Designing a nanobody against a pimeloyl-ACP methyl ester carboxylesterase

The surface covered by this nanobody was a patchwork of helices and loops on a pimeloyl-ACP methyl ester carboxylesterase from Actinomycetota. The helices displayed leucine, proline and phenylalanine side chains, while the loops offered glycines, histidines and backbone groups available for hydrogen bonding.

Target sequence: MKVDINGTTLHYVEAGTRGEPILLVHGFPETSYAFHRVMPLLAGNHRVFAVDLRGFGDSAAGDNDSATAAEDLHQLIAHFGVGPVHLVGQDIAGGAVYRLAATHPEDVRTLIAVEMGLAGYGLEALADVTHGGAWHIGVLAAPGVPEMLLAGHEREFLEYLLPAGDVGEFARTYARPGGWRGAAGLYRSMLREGDELRALPTLTMPVLAVGPFAVATMRQVAQQVTAVELDGVGHYVALEAPERLAHAVLDFIRGC

Starting nanobody: QVQLVESGGGLVQPGGSLRLSCAASGRLEGLGGPYYMAWFRQAPGQGLEAVATILNVGGITYYADSVKGRFTISRDNSKNTLYLQMNSLRAEDTAVYYCAARGFFNRRHSYWGQGTLVTVSS

Folding the sequences together gives this model.
């Protein structure tokens, strides 16, 4: 399904017909397809939405940054007309979902932070190659460099990053004209937004943090943090352990 | 190839302290990016429990609730060594403690030590 909001067209997938709404927000290098196994497990008790962020998946190609992505999500929630959501964010989506929760708390029943960090709270350090950081963050953030190095190599690059399976679907939309611009924009905003995020208010809604990085981050910015580590599960939780992620989300929501 | 070797386990009275060490040999940089190092433990008749975790960049740490405030994880990059400082030890801390390393993004490169026994008893 597609909707025109905030000067772009966003694609989203919907499942379920009743219960408190859940909005699932993917990170890099994924799309809403990351949640295709999680959504049916949630849809029995909830109305579930999974969005392709601006510049990702089947949403319109083009530039993005975390502040623009947060406004997109705010307007998307209003478009759904379902009231406040349980907001699930992964990875690079962290800046956007945190901005949304902090500036529009009326939109967010709970925040579920999955393997995500925040600029200003340690996330930038992942770019530090002198201590073994991720070289690809620099490639994505450098203007023109993703197109120069990754165009025509989408599958190979995603095979390097992702666990086995489903690489073709994620690779498909990166191969389109302008397909790297959204991801590049989010990584550029990640590297510069630390002071802006530190200026935002502490979150008062309940937070679930999944994974050690998310726990360490969310304890710095939220009053009520439930910590979960899914032993044996890596960074791409929705792909690696969809049943365990869904159970953790449902258990957390039920306890609120 | 990465090899992890724990040391520092032993018998200690309740309320005592121990410092575990984990010497890493080989190229942890070969994990292809950011990586976690962690301490896990297994008490008799129990499953494996994550105790403390540290990311190689940014000073990010995680502690299980059962040890928070009592245990401290740290690294010495010049010695390629992970530490666990265990204070205010309790009988329930009795376990075999394992050092582990794994990629932040890529789980194919997970490495484990052989373990070191910690016994806390009167």
């Amino acid at each position: 399904m597609k909707v025109d909001i905030n000067g772009t067209t966003l694609h989203y997938v919907e499942a379920g017909t009743r219960g408190e709404p859940i909005l699932l927000v993917h990170g890099f290098p994924e799309t809403s397809y990351a949640f295709h196994r999680v959504m049916p497990l949630l849809a029995g008790n909830h109305r579930v939405f999974a969005v392709d962020l601006r510049g990702f998946g089947d949403s319109a190609a083009g530039d993005n940054d975390s502040a623009t992505a947060a406004e997109d999500l705010h307007q998307l929630i209003a478009h759904f007309g379902v009231g406040p959501v349980h907001l699930v964010g992964q990875d690079i989506a962290g800046g956007a979902v945190y901005r949304l929760a902090a500036t529009h708390p009326e939109d967010v029943r709970t925040l579920i932070a999955v393997e995500m960090g925040l600029a200003g709270y340690g996330l930038e350090a992942l770019a530090d190659v002198t201590h073994g950081g991720a070289w690809h963050i620099g490639v994505l953030a450098a203007p023109g460099v993703p197109e120069m190095l990754l165009a025509g190599h989408e599958r190979e690059f995603l095979e390097y990053l992702l666990p086995a399976g489903d690489v073709g679907e994620f690779a498909r939309t990166y191969a389109r004209p302008g397909g790297w611009r959204g991801a590049a924009g989010l990584y550029r905003s990640m590297l510069r937004e630390g002071d802006e995020l530190r200026a935002l208010p502490t979150l008062t809604m309940p937070v679930l943090a999944v994974g050690p990085f998310a726990v360490a981050t969310m304890r710095q910015v939220a009053q009520q943090v439930t910590a979960v580590e899914l032993d044996g599960v890596g960074h791409y939780v929705a792909l690696e352990a969809p049943e365990r992620l869904a159970h953790a989300v449902l258990d957390f929501i039920r306890g609120c | 190839q990465v090899q992890l070797v724990e040391s520092g386990g032993g018998l200690v009275q309740p309320g005592g302290s121990l410092r575990l060490s984990c010497a890493a040999s080989g190229r942890l940089e070969g994990l292809g990016g950011p990586y976690y190092m962690a301490w896990f433990r297994q008490a008799p008749g129990q499953g494996l429990e994550a105790v403390a975790t540290i990311l190689n960049v940014g000073g990010i740490t995680y502690y299980a609730d059962s040890v928070k405030g009592r245990f401290t994880i740290s690294r010495d990059n010049s010695k390629n060594t992970l530490y666990l400082q265990m204070n205010s030890l309790r009988a329930e801390d009795t376990a075999v403690y394992y050092c582990a390393a794994r990629g932040f993004f890529n789980r194919r490169h997970s490495y484990w030590g052989q373990g070191t026994l910690v016994t806390v008893s009167s």

All structures and shifts in binding described here were computed, and none was measured. Numbering runs sequentially along each chain and follows no antibody scheme.

At the start, the binder's CDR1 loop lay against target L126, G133 and A134, CDR2 reached from H131 to P212 and F213, and CDR3 covered the region around H235. Each round applied one or more changes to the current lead, the best design up to that point.

Round 1 made F105Y in CDR3, where the phenylalanine rested against target H136 and H235. Predicted binding was about the same, and the change was not kept. The tyrosine also reached target A134 and Y236, while binder Y62 gained target E229 and binder R107 lost target G234. Either aromatic ring apparently served here.

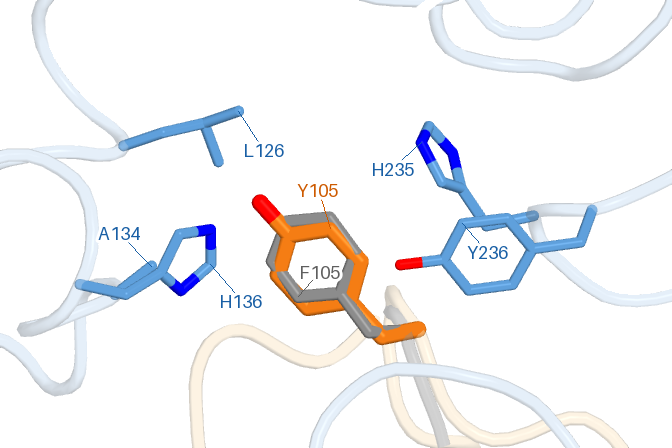
F105Y beside target L126, A134, H136, H235 and Y236, with the old side chain gray, the new one orange and the target's residues blue. Only one of the repeated predictions is pictured each time, with dashes for its possible hydrogen bonds; the discussion ignores those that don't recur across predictions.

Round 2 tried P34F/F104E. The proline had touched target L126, G133 and A134, and the phenylalanine target L126, F213 and H235. The modelled interface deteriorated sharply. Both new residues only grazed the target, and the binder shifted, gaining contacts through its Y35 and L48 but losing others through I60, Y62 and F105. A carboxylate on a hydrophobic patch, a bulky ring in the proline's place, or both could have been responsible.

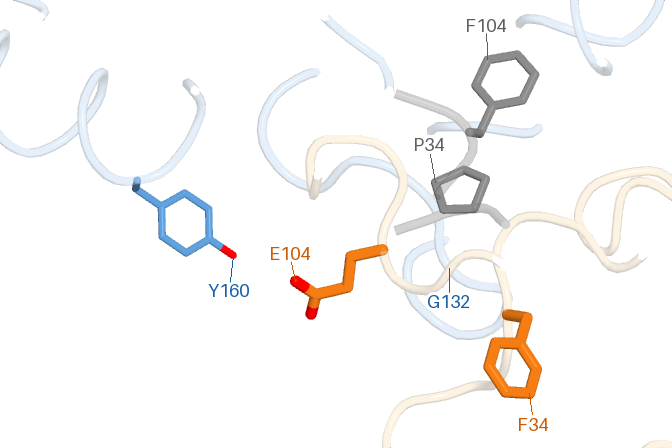
F104E and P34F with target G132 and Y160, the old binder overlaid on the new pose.

In round 3, G32Q/F104V replaced the same phenylalanine along with a glycine whose backbone hydrogen-bonded to target Y160. Predicted binding was weaker. The glutamine lost that bond, and the valine merely brushed target H235. Valine was probably too short to span the patch, although the two losses could not be weighed separately.

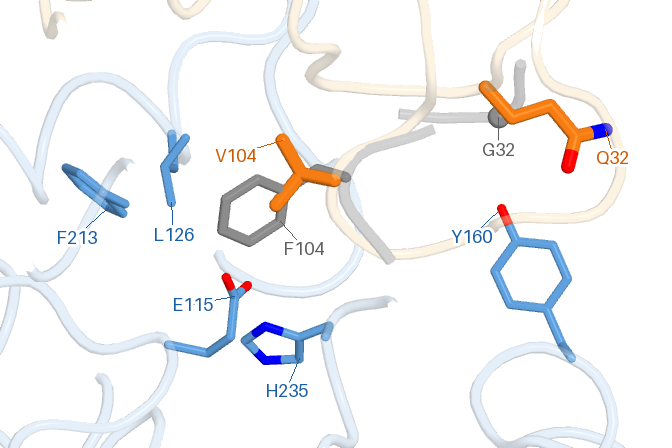
F104V and G32Q with target E115, L126, Y160, F213 and H235.

Round 4 introduced G33S/I60F. The glycine had skimmed target G132 and G133, and the isoleucine had leaned on target F213. Predicted binding held roughly steady, so the starting design remained the current lead. The serine made little contact, the new ring added target A216, and binder R107 reached target E240. However, binder N56 lost its hydrogen bond to target H131 and binder P34 lost target G133, so gains and losses may have cancelled.

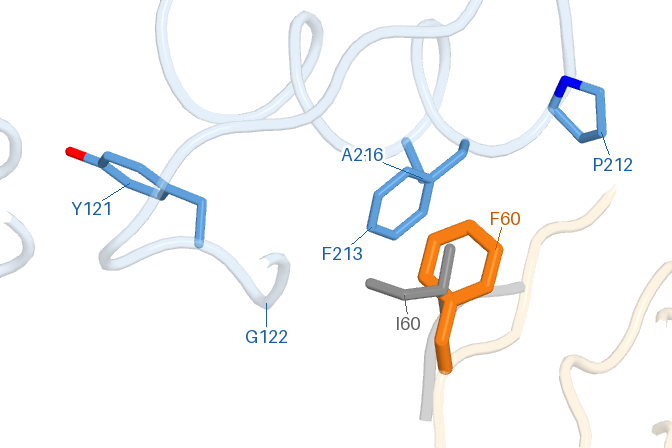
I60F with target Y121, G122, P212, F213 and A216.

Round 5 combined E29T/T61I/F105Y. The glutamate had no stable partner, the threonine lightly touched target A216, and the phenylalanine met target H136 and H235. The modelled interface improved, and this design became the current lead. Y105 again added target A134 and Y236, and the backbone of binder Y63 gained a hydrogen bond to target R219. Since F105Y alone had been neutral, the other changes probably contributed, but their own unchanged contacts did not show how.

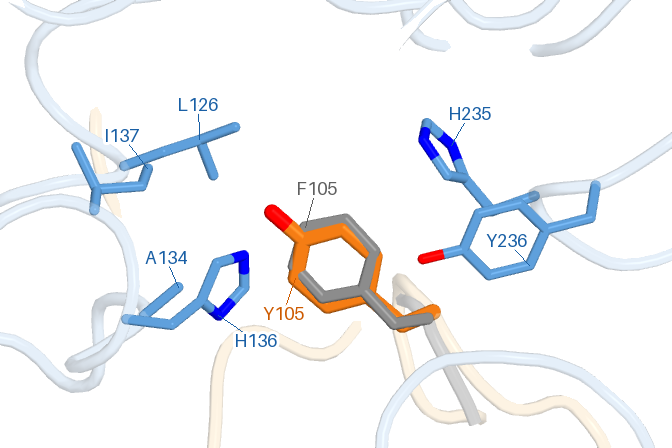
F105Y with target L126, A134, H136, I137, H235 and Y236.

Round 6 tested R107P, at an arginine lying along target G232, V233 and G234. There was no appreciable difference in predicted binding, and the arginine stayed. Proline covered the same stretch, and binder Y105 gained a main-chain hydrogen bond with target H235. The long, charged side chain therefore seemed dispensable.

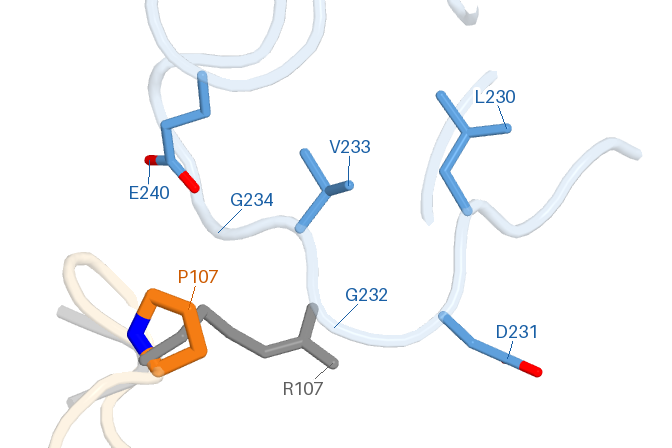
R107P with target L230, D231, G232, V233, G234 and E240.

In round 7, P34L/Y36R/F104M altered the proline on target L126, G133 and A134, the tyrosine on target P212, and the phenylalanine on target L126, F213 and H235. Predicted binding was much weaker. The binder could not be placed reliably, leaving no new contacts to interpret. Removing three rings at once may have dismantled too much of the hydrophobic contact surface.

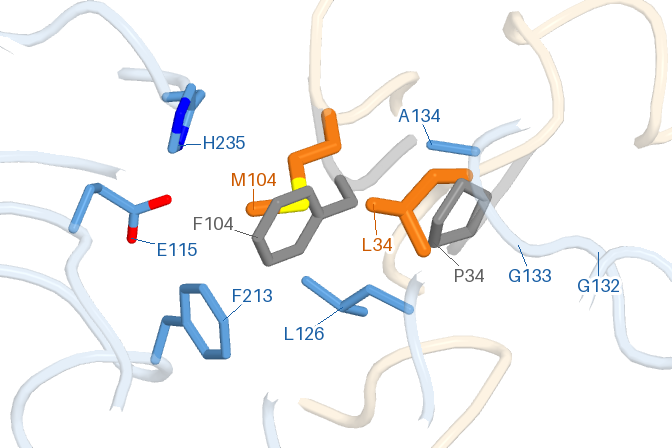
P34L and F104M with target E115, L126, G132, G133, A134, F213 and H235.

Round 8 made T53M in CDR2, where the threonine sat against target P212. Predicted binding was stronger, and the change was carried forward. Methionine touched the same proline, while binder Y36 gained a hydrogen bond to the backbone of target F213 and binder Y62 reached target E229. The longer, flexible, nonpolar side chain may have fitted the proline better and helped its neighbours settle.

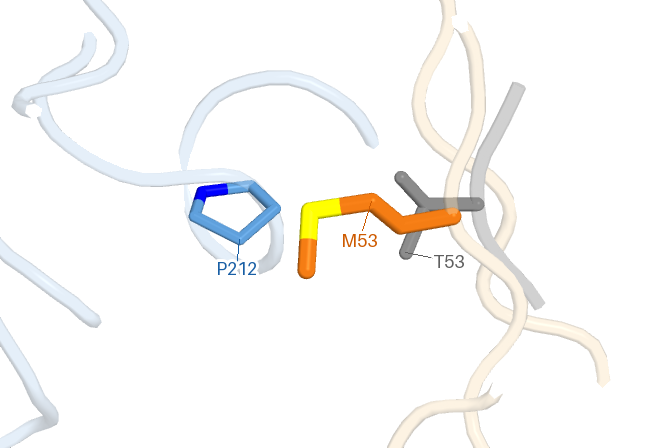
T53M with target P212.

Round 9 paired G33L/I60F, revisiting the glycine near target G132 and G133 and the isoleucine on target F213. The modelled interface deteriorated. The leucine reached target Y160, the phenylalanine spread over target G122, L123, F213 and A216, and binder R102 bonded to the backbone of target V233. Yet binder F104 lost target L126, suggesting that added bulk had disturbed a more valuable contact. Neither change was tested alone.

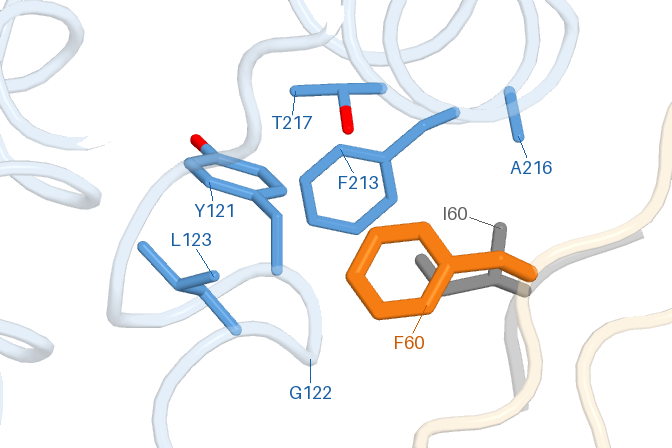
I60F with target Y121, G122, L123, F213, A216 and T217.

Round 10 brought G30L/R107P. The glycine had no lasting contact. In the current lead, the arginine touched target G232, hydrogen-bonded to its backbone and formed a salt bridge with target E240. Predicted binding strengthened, and both changes were kept. Proline lay along target G232, V233 and G234, and the main-chain bond between binder Y105 and target H235 reappeared. Because R107P alone had been neutral in an earlier lead, L30 may have helped indirectly, though it found no steady partner.

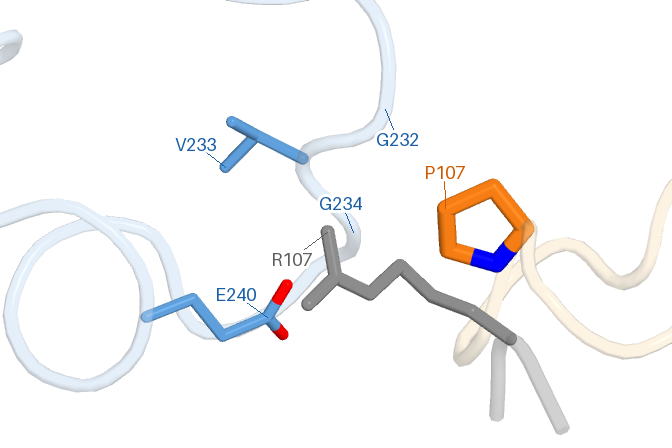
R107P with target G232, V233, G234 and E240.

In round 11, T29E/M53T restored two starting residues, replacing a threonine without stable contacts and the methionine on target P212. The result was a large deterioration of the modelled interface. E29 still had no partner and T53 still touched the proline, so the contacts did not explain the drop. Its direction agreed with round 8, but position 29 may also have mattered.

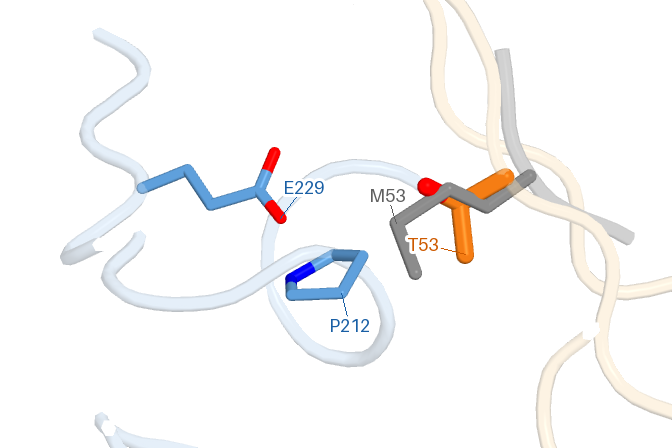
M53T with target P212 and E229.

Round 12 tried Y105N, at the tyrosine nestled among target A134, H136, H235 and Y236. Predicted binding weakened. Asparagine preserved the main-chain bond to H235 but gave up the packing. Taken with the near equivalence of phenylalanine and tyrosine, this suggested that the ring mattered more than a polar tip.

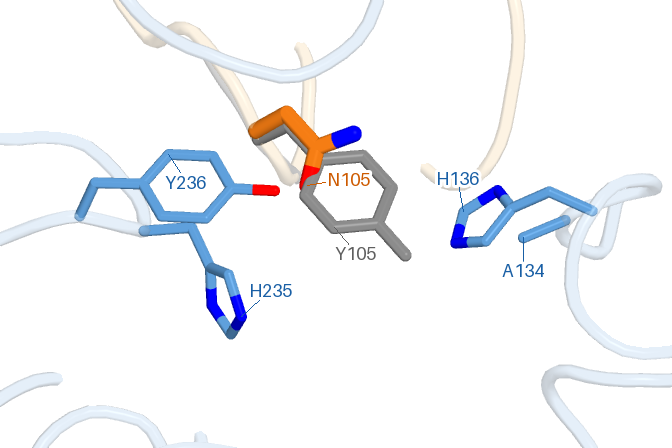
Y105N with target A134, H136, H235 and Y236.

Round 13 examined P34N, at the proline covering target L126, G133 and A134. The modelled interface deteriorated. Asparagine retained L126 and formed a main-chain bond with target G132, but lost the other packing, and binder Y105 lost target H136. Proline's compact, rigid ring probably both fitted this surface and held CDR1 in shape.

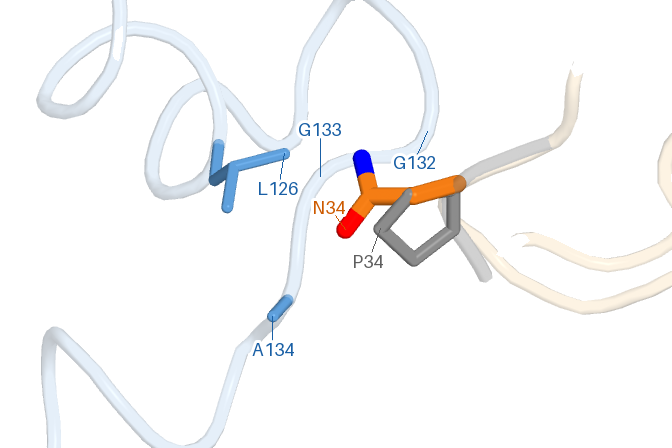
P34N with target L126, G132, G133 and A134.

Round 14 made V57Y, where the valine fitted against target A125, L126 and H131. Binding was predicted to be weaker. Of these partners the tyrosine kept only H131, probably because it was too large for the space beside the helix.

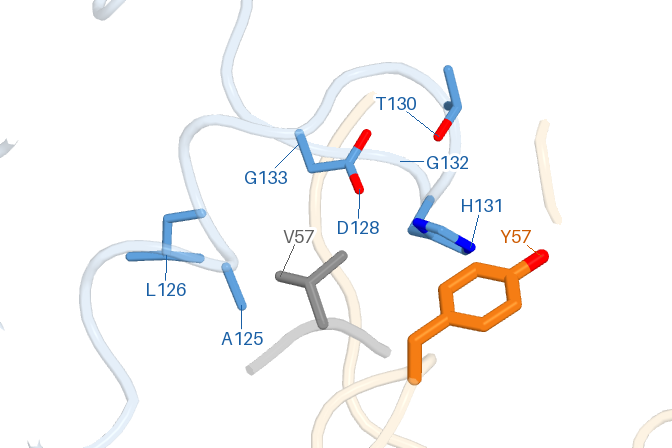
V57Y with target A125, L126, D128, T130, H131, G132 and G133.

In round 15, Y62E/F104Q replaced the tyrosine on target P212, V215 and E229 and the phenylalanine on target L126, F213 and H235. Predicted binding was far weaker, and no trustworthy arrangement of the complex emerged. Both changes put polar groups where rings had packed, and the glutamate might also have been repelled by target E229.

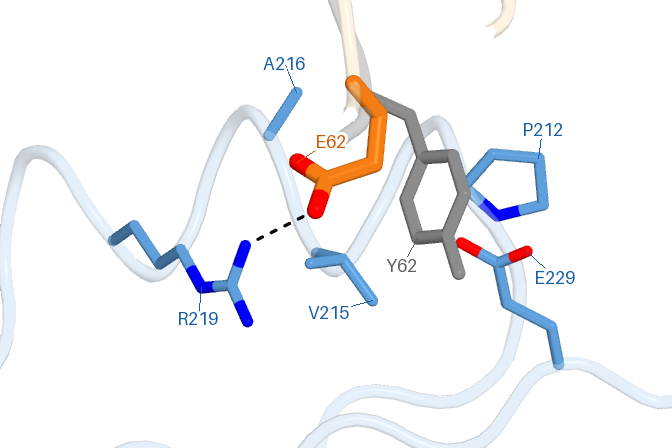
Y62E with target P212, V215, A216, R219 and E229.

The best design overall was the one from round 10, carrying E29T/G30L/T53M/T61I/F105Y/R107P. Its predicted binding was far stronger than that of the starting nanobody, and its interface was modelled with confidence.

Final nanobody: QVQLVESGGGLVQPGGSLRLSCAASGRLTLLGGPYYMAWFRQAPGQGLEAVAMILNVGGIIYYADSVKGRFTISRDNSKNTLYLQMNSLRAEDTAVYYCAARGFYNPRHSYWGQGTLVTVSS

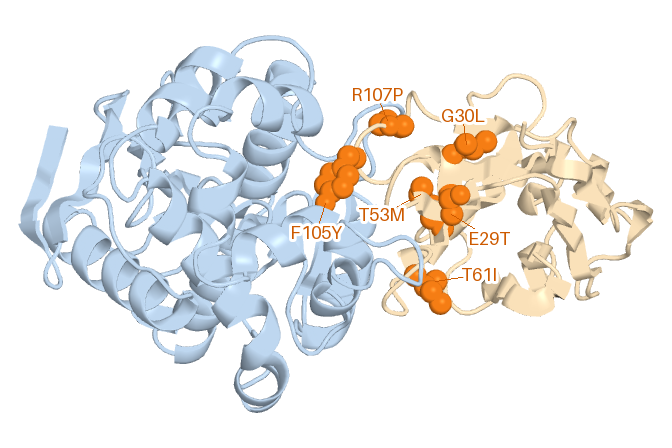
The whole final complex, with the target pale blue, the binder pale orange and side chains that differ from the start as orange spheres.

For this target, the predictions favored a binder with well-fitted hydrophobic side chains around target L126: a rigid proline at 34, a compact valine at 57, and a phenylalanine at 104 that also bridged target F213 and H235. Every design that replaced F104 fared worse, although each carried other changes too. The predictions also favored an aromatic ring at 105 against target H136 and H235, and methionine at 53, alongside binder Y36 and Y62, against target P212.

Binder L55 and I60 covered target F213, and proline at 107 suited the target's G232 to G234 loop. Polar support came from hydrogen bonds to the target backbone and a salt bridge between binder D65 and target R219. Binder T29, L30 and I61 accompanied improvements, but their separate roles remained unresolved. The predictions argued against trading interface rings for small or polar residues, crowding position 57, and adding contacts at the edge at the expense of packing against target L126.